User: The target is a FecR domain-containing protein from Comamonadaceae.

Target sequence: MKLPLHHHPRWPGFLASILILVPLTTWSQAAQPAIGYVKTVTGMAWVISGELRARAEPGVAVLLGSQLRTEAQASMGVTFKDNTVMSFGPDTELTVDEFVYAPAQGQLGLGARLAKGTLNYVSGVIAKLKPDAVSVKTPTGIIGVRGTHFVAWVEEPK

Starting minibinder: MEEEKTTLYYVIDGEGEPIYVLSDGSSLPDFEAYFEAQGQKVRPSTEEEYKRFLERVAPILELAQ

Modelled complex:
């Protein structure tokens, strides 16, 4: 009665369960979410994410920091998760280096860098809710979004 | 109110090559103030610049649909 050997689990097996659960909670960023997808392509175009160079085709994922390229005689359209639409004409290079789309938290941002070529930009939710949160940087200046649609051409530096 | 679209065609001058823009913007003073704060100037295009621009962007005007 003083020592009830009733398999008293003072050494609970749930300590082993805790070890299994805790180490598996990684803060991995290995799977970046897509910020948009290629919608249309004519000719040769590319989505370049780090060392990965993918031929652009409808449905190809665009990630944060991906470089979007079109070759001569080529064009590409991309739809972003906020419904922004960007279309690129021949000889275009653009990178989206900021895309923050959390409207419930009031966190909105879209930053792009157009190195050369042509851009047709149709505003999505980010620009409609917070137009000052959208910018397109070029080698010679920054284009801010003021309105629902703009088309820009940046000549290649000579 | 259905015809209050304002289409602005302008050139943004700065260091280096100009930027050619066509926008459905509704406030030219806001555009000028924004670019002047960055050391850039907004001006109307010449007819020659406008023609070059339309020829250059024609392919993507069709694809934007």
């Amino acid at each position: 009665m003083k020592l009830p050997l009733h398999h008293h689990p003072r050494w609970p097996g749930f300590l082993a369960s805790i070890l299994i659960l805790v180490p598996l909670t990684t803060w991995s960023q290995a799977a970046q979410p897509a910020i948009g997808y290629v919608k249309t392509v004519t000719g040769m175009a590319w989505v370049i994410s780090g060392e990965l160079r993918a031929r652009a085709e409808p449905g190809v994922a665009v990630l944060l920091g991906s470089q979007l390229r079109t070759e001569a005689q080529a064009s590409m359209g991309v739809t972003f998760k906020d419904n922004t639409v960007m279309s690129f004409g021949p000889d275009t290079e653009l990178t989206v280096d900021e895309f923050v789309y959390a409207p419930a938290q009031g966190q909105l941002g879209l930053g792009a860098r157009l190195a050369k070529g042509t851009l047709n930009y149709v505003s999505g939710v980010i620009a409609k809710l917070k137009p000052d949160a959208v910018s397109v940087k070029t080698p010679t200046g920054i284009i801010g979004v003021r309105g629902t649609h703009f088309v820009a051409w940046v000549e290649e530096p000579k | 109110m259905e015809e209050e679209k304002t289409t602005l065609y302008y050139v943004i001058d700065g260091e280096g090559e100009p930027i050619y823009v066509l926008s459905d913007g509704s406030s030219l003073p806001d555009f000028e103030a924004y670019f002047e704060a960055q050391g850039q100037k907004v001006r109307p295009s010449t007819e020659e610049e406008y023609k070059r621009f339309l020829e250059r962007v024609a392919p993507i005007l069709e694809l934007a649909q």

Model: Every structure and binding effect discussed here is computed, with nothing measured.

User: Binder Y34 rests on target G144, and binder F53 on target V151, A152 and W153. Would ordering Y34K+F53H give me a better binder?

Model: No, a worse one is predicted, with no reliable bound arrangement. Replacing two aromatics with more polar residues probably costs nonpolar contact, though their effects can't be separated.

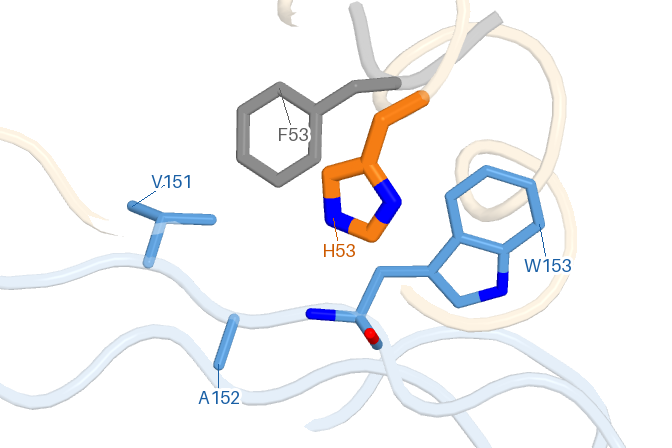
F53H overlaid on the earlier pose by target V151, A152 and W153, with the old side chain gray, the new orange and target residues blue. In every panel, a dashed line is a polar contact in that particular model; a bond that most other predictions lack is treated as absent in the text.

User: Binder E17 hydrogen-bonds to target T140 near like-charged E155, and binder F31 touches target R146. Binder R52 and R56 meet target W153, with R52 also salt-bridging E155 and R56 reaching P90 and T118. Does E17D+F31L+R52H+R56A strengthen binding?

Model: No, predicted binding weakens, and the model cannot place the binder with confidence. Losing the salt bridge may contribute, but no mutation is isolated.

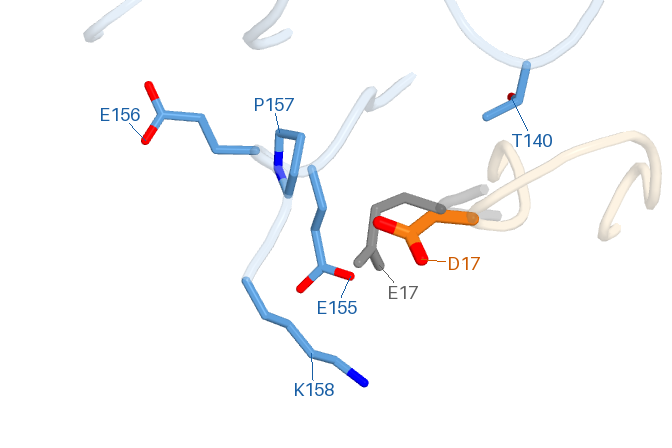
E17D near target T140 and E155.

User: Binder T7 has no stable contact, and binder P18 grazes target W153. Tell me plainly whether T7W+P18N helps or harms.

Model: It helps in the prediction, giving the best design so far. W7 lies against target H149, and N18 pairs backbones with target E155. Unlike proline, asparagine has a backbone NH, which may extend the strand pairing. Either mutation could be responsible.

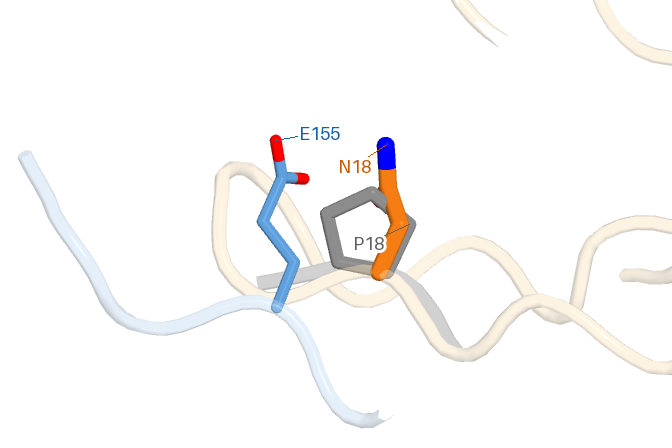
P18N beside target E155.

User: Binder R56 hydrogen-bonds to target P90's backbone and touches T118 and W153. Would R56K improve on the best design so far?

Model: No, it is predicted to be equivalent and isn't kept. Lysine retains only the W153 contact, so arginine's other contacts seem dispensable.

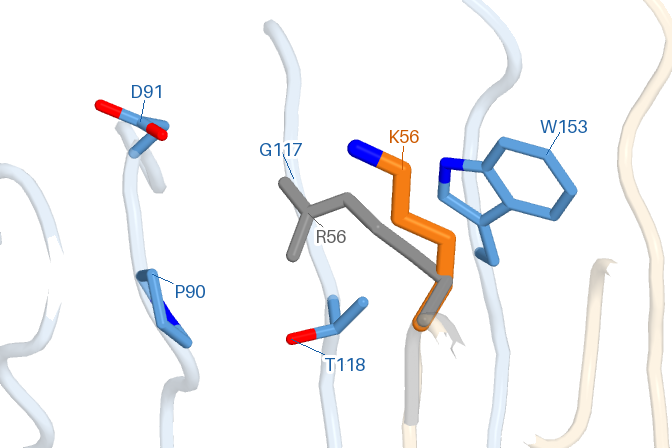
R56K among target P90, T118 and W153.

User: Binder A64 only brushes target N120, H149 and V151. Does A64P strengthen binding?

Model: No, computed binding stays about the same, so alanine remains. Proline makes no lasting contact, and the binder's tip probably tolerates its poor fit to a helix.

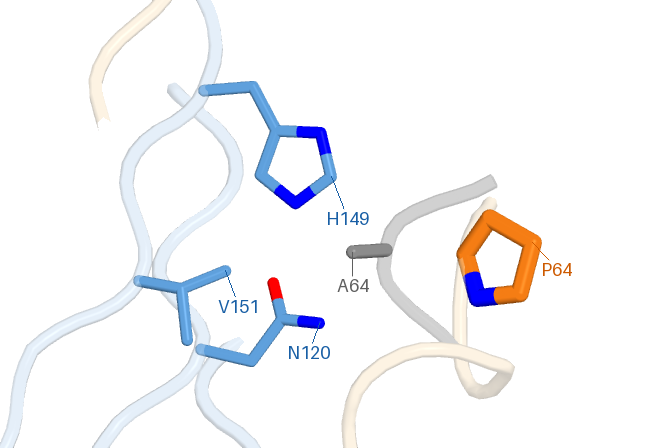
A64P near target N120, H149 and V151.

User: Binder L22 pairs backbones with target V151. Does L22M help or harm?

Model: It helps, by prediction, and is carried forward. M22 keeps the pairing and adds side-chain contact with V151, probably because methionine is longer and more flexible.

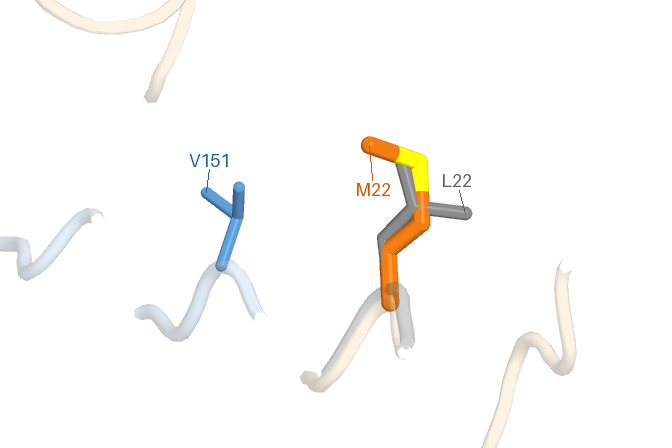
L22M beside target V151.

User: Binder E17 contacts target T140 and P157. On the binder's strand, I19 touches target T138, G141 and I143, Y20 bonds to target W153 and E155, and V21 meets target F150. Would ordering E17R+I19S+Y20M+V21P get me a better binder?

Model: No, the prediction is far worse, without a dependable pose. Proline can disrupt a strand and serine gives up nonpolar surface, so the group plausibly undermines the pairing.

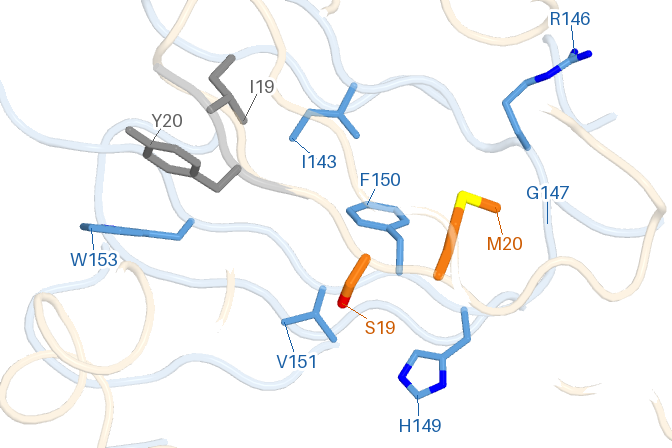
Y20M and I19S overlaid on the earlier pose near target I143, F150 and W153.

User: Binder F53 sits against target V151, A152 and W153. Does F53Y strengthen binding?

Model: No, modelled binding weakens, so phenylalanine stays. Tyrosine keeps those contacts and even hydrogen-bonds to V151's backbone. Burying a hydroxyl here may cost more than that bond repays.

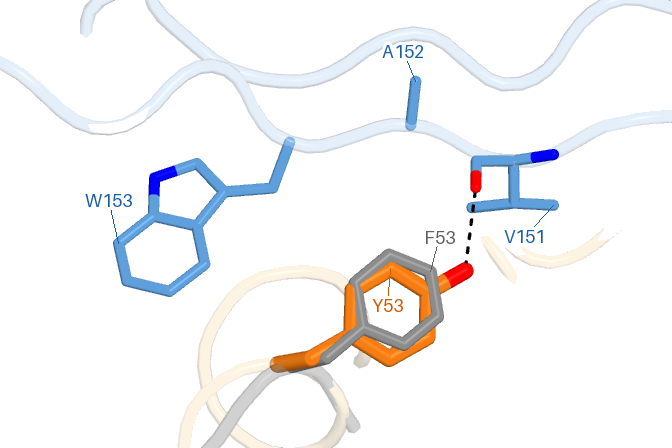
F53Y against target V151, A152 and W153.

User: Binder I19 touches target T138, G141 and I143, while binder Q40 lies against target I142 and bonds to its backbone. Plainly, does I19L+Q40L help or harm?

Model: It is predicted to help, and both are kept. L19 meets target T138, T140 and I143, while L40 makes only glancing contact. Binder Y34 and Q38 gain hydrogen bonds to the backbone of target G144 and I142. The pair may let their helix settle better against this loop.

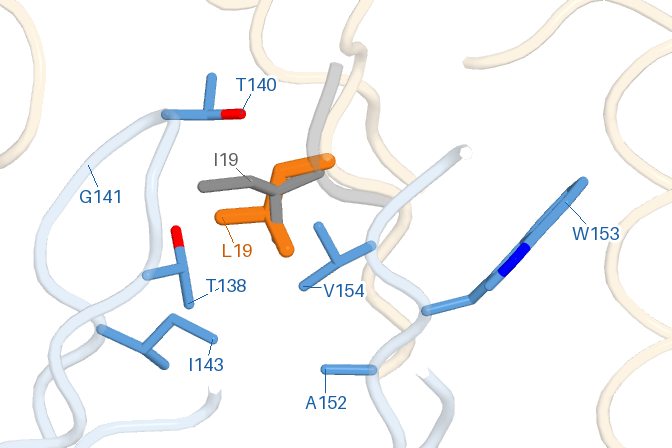
I19L among target T138, T140, G141 and I143.

User: Binder D13 grazes target T140, binder G16 skims target E155 to K158, and binder E55 has no steady partner. Binder R56 contacts target P90, T118 and W153 and salt-bridges E156. Would D13E+G16D+E55K+R56A give me a better binder?

Model: Yes, a better one is predicted, and all four go forward. D16 pairs backbones with target K158, and A56 still touches target W153. E13 still only grazes T140, and K55 stays free. The added pairing may explain the gain, and the arginine again appears unnecessary.

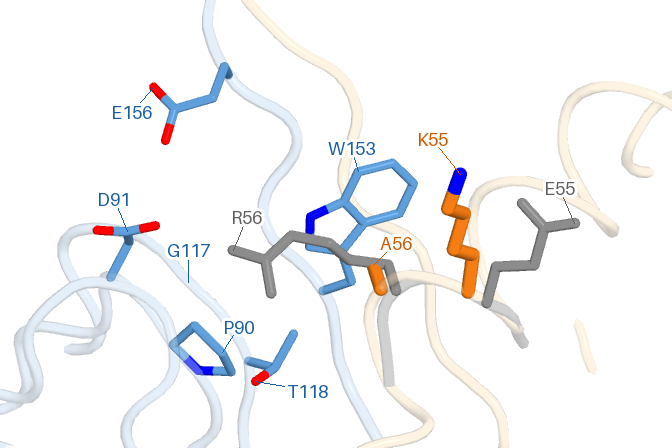
R56A and E55K near target P90, T118, W153 and E156.

User: Binder A56 rests on target W153. Does A56G strengthen binding?

Model: No, predicted binding becomes much weaker. Glycine loses W153 and only brushes target T118. Alanine, lysine and arginine all reach W153 and suit a helix, so glycine probably sacrifices both contact and helix stability.

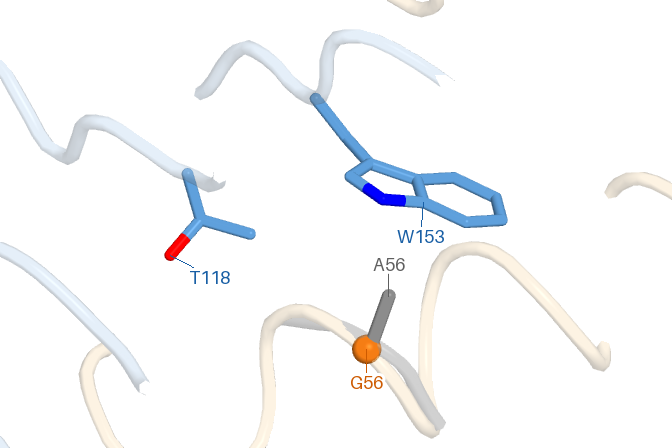
A56G near target T118 and W153.

User: Binder W7 lies against target H149, and binder E13 grazes target T140. Does W7N+E13S help or harm?

Model: It harms predicted binding greatly. N7 loses H149, S13 remains marginal, and binder E17 loses hydrogen bonds to target T140. The missing indole ring is a plausible cause, though it isn't tested alone.

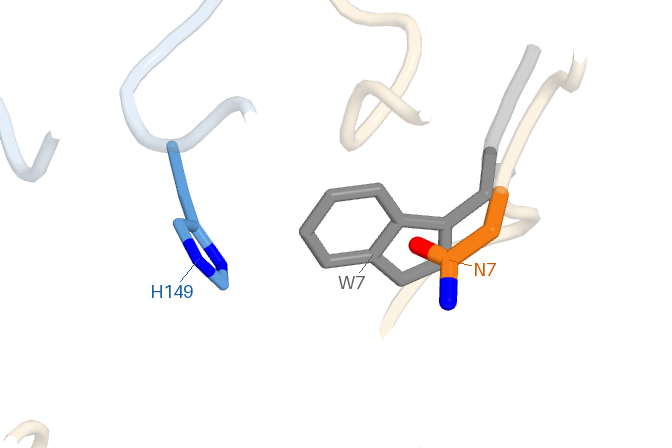
W7N near target H149.

User: Binder N18 pairs backbones with target E155, and binder L19 nestles against target T138, T140 and I143. Would N18K+L19Y be a better binder to order?

Model: No, it is computed to be far worse, and its placement is unreliable. Tyrosine may be too bulky for leucine's site, though lysine could share the blame.

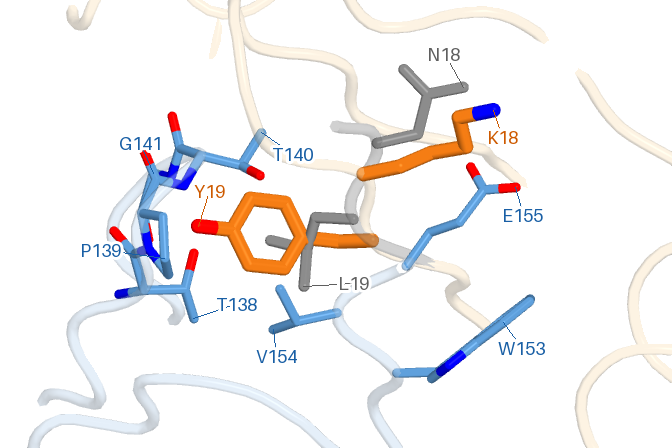
L19Y and N18K overlaid on the earlier pose near target T138, T140 and E155.

User: Binder I60 contacts target S87, F88, T118, L119 and N120. Binder G25 skims target R146 and G147, while binder L63 and A64 lack stable contacts. Does G25H+I60N+L63N+A64W strengthen binding?

Model: No, it weakens sharply in the prediction. H25, N60 and N63 hold no steady contact, and W64 just reaches target T40. Losing isoleucine's broad nonpolar fit is the likeliest reason among the four.

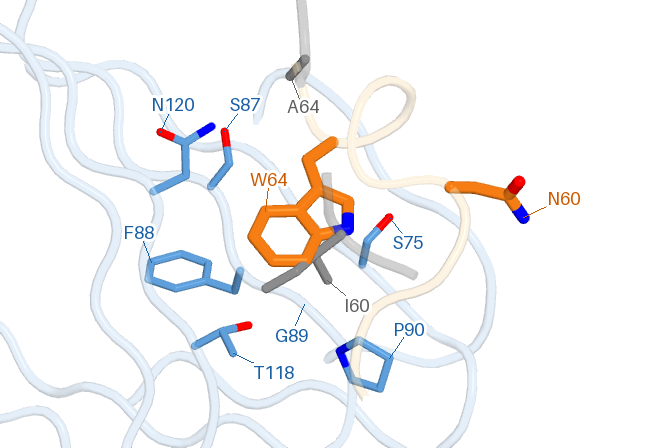
I60N and A64W near target S87, F88, T118 and N120, with the old binder overlaid on the new pose.

User: Binder E4 and F31 have no steady target contact at this point. Tell me whether E4Y+F31L helps or harms.

Model: It helps computed binding and becomes the best design so far. Neither new residue holds a contact, so the gain has no direct explanation. Elsewhere, binder L19 gains target V154 and binder F53 regains target A152, perhaps through a small adjustment of the fold.

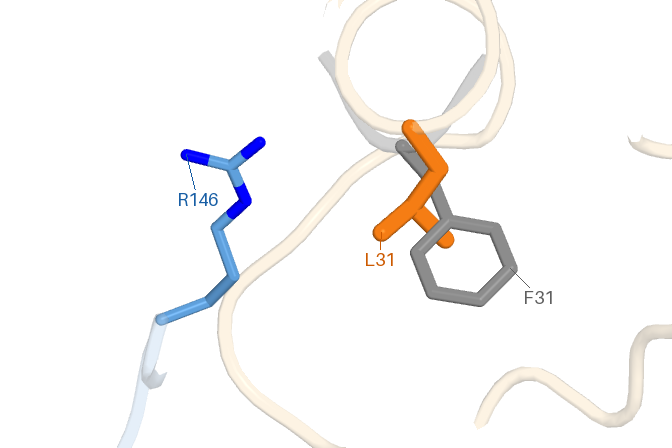
F31L near target R146.

User: Binder E17 bonds through its backbone to target T140 and touches P157, while binder A56 meets target W153. Would ordering E17Q+A56K give me a better binder?

Model: No, a worse one is expected. Q17 adds contacts with target P139 and E155, and K56 salt-bridges target E156. However, binder L19 loses target V154 and binder Y20 loses its hydrogen bond to E155, which may outweigh those additions.

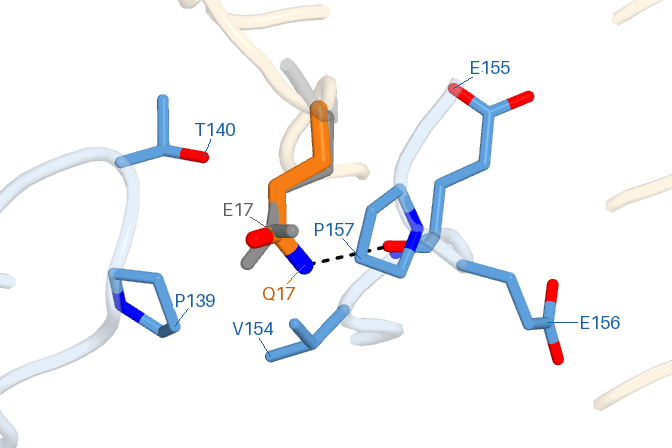
E17Q among target P139, T140, E155 and P157.

User: Binder D16 pairs with target K158, and binder D24 hydrogen-bonds to target T148 and H149. Binder L19 and I60 occupy the target patches around I143 and L119. Does D16L+L19M+D24E+I60L strengthen binding?

Model: No, predicted binding is far weaker, and the binder shifts position. L16, M19 and E24 lose their contacts, and L60 only brushes target T118. Altering several anchors together probably dislodges it, even though three swaps are conservative.

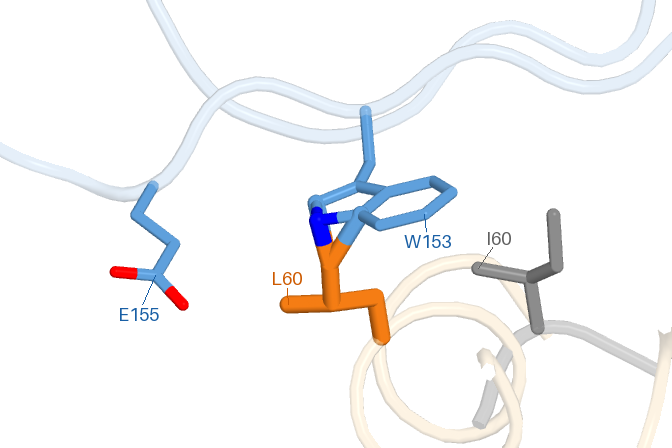
I60L with target W153 and E155, the old binder overlaid on the new pose.

User: Binder F53 contacts target V151, A152 and W153, and binder P59 touches target P90. Binder S26 grazes target R146, and binder L63 grazes target T40, S75 and S87. Does S26A+F53H+P59E+L63I help or harm?

Model: It harms, according to the prediction. A26 engages target R146 and I63 meets target S75, but H53 keeps only W153, E59 loses P90, and binder R52 loses its salt bridge. This fits a preference for a nonpolar ring at 53, without isolating it.

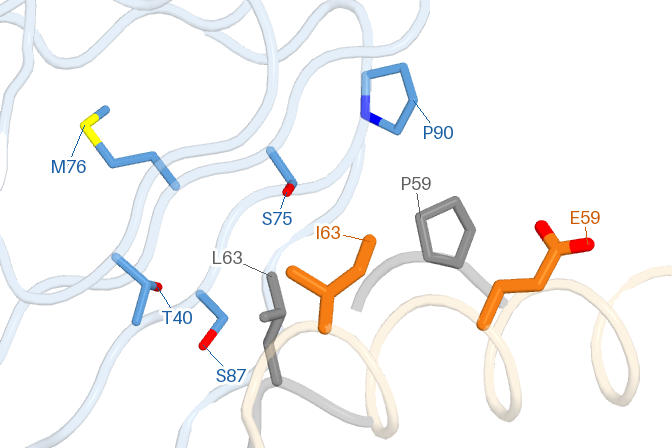
L63I and P59E near target S75, S87 and P90.

User: Binder E2 has no stable contact, and binder A56 touches target W153. Would E2D+A56K give me a better binder?

Model: No, an equivalent one is predicted, so neither is kept. D2 stays free, while K56 retains W153 and salt-bridges target E156, apparently for little benefit. This hints that E17Q caused the loss when paired with A56K.

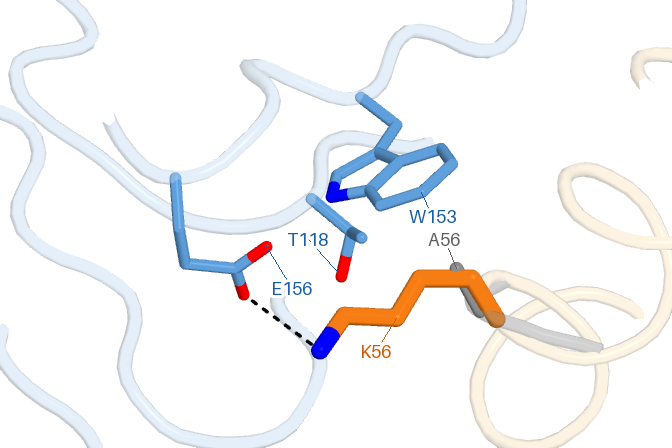
A56K near target T118, W153 and E156.

User: Which design is best overall, and what does this target want?

Model: The best comes from the E4Y+F31L round, with a confidently modelled interface and far better predicted binding than the start.

Final sequence: MEEYKTWLYYVIEGEDENLYVMSDGSSLPDLEAYFEAQGLKVRPSTEEEYKRFLKAVAPILELAQ

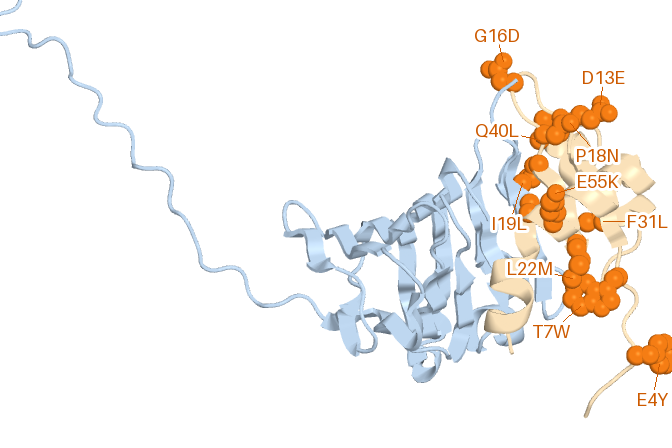
The final complex, with the target pale blue, the binder pale orange and side chains differing from the start as orange spheres.

The predictions favor a binder whose residues 16 to 24 pair backbones with target H149, V151, W153, E155 and K158. Along that stretch they favor a backbone NH at 18, leucine at 19 against target I143, tyrosine at 20 against W153, methionine at 22 against V151, and aspartate at 24 bonding to T148 and H149. Nearby, binder W7 covers target H149, and binder Y34 and Q38 bond to the target loop from I142 to G144.

On the binder's second helix, they favor phenylalanine at 53, a helix-friendly residue at 56 that reaches target W153, and isoleucine at 60. Alanine suffices at 56, where an extra salt bridge shows no predicted benefit.

The clearest things to avoid are glycine at 56 and tyrosine at 53, each tested alone. Grouped mutations also argue, less firmly, against proline in the pairing strand, serine or tyrosine at 19, and polar replacements at 7, 53 and 60.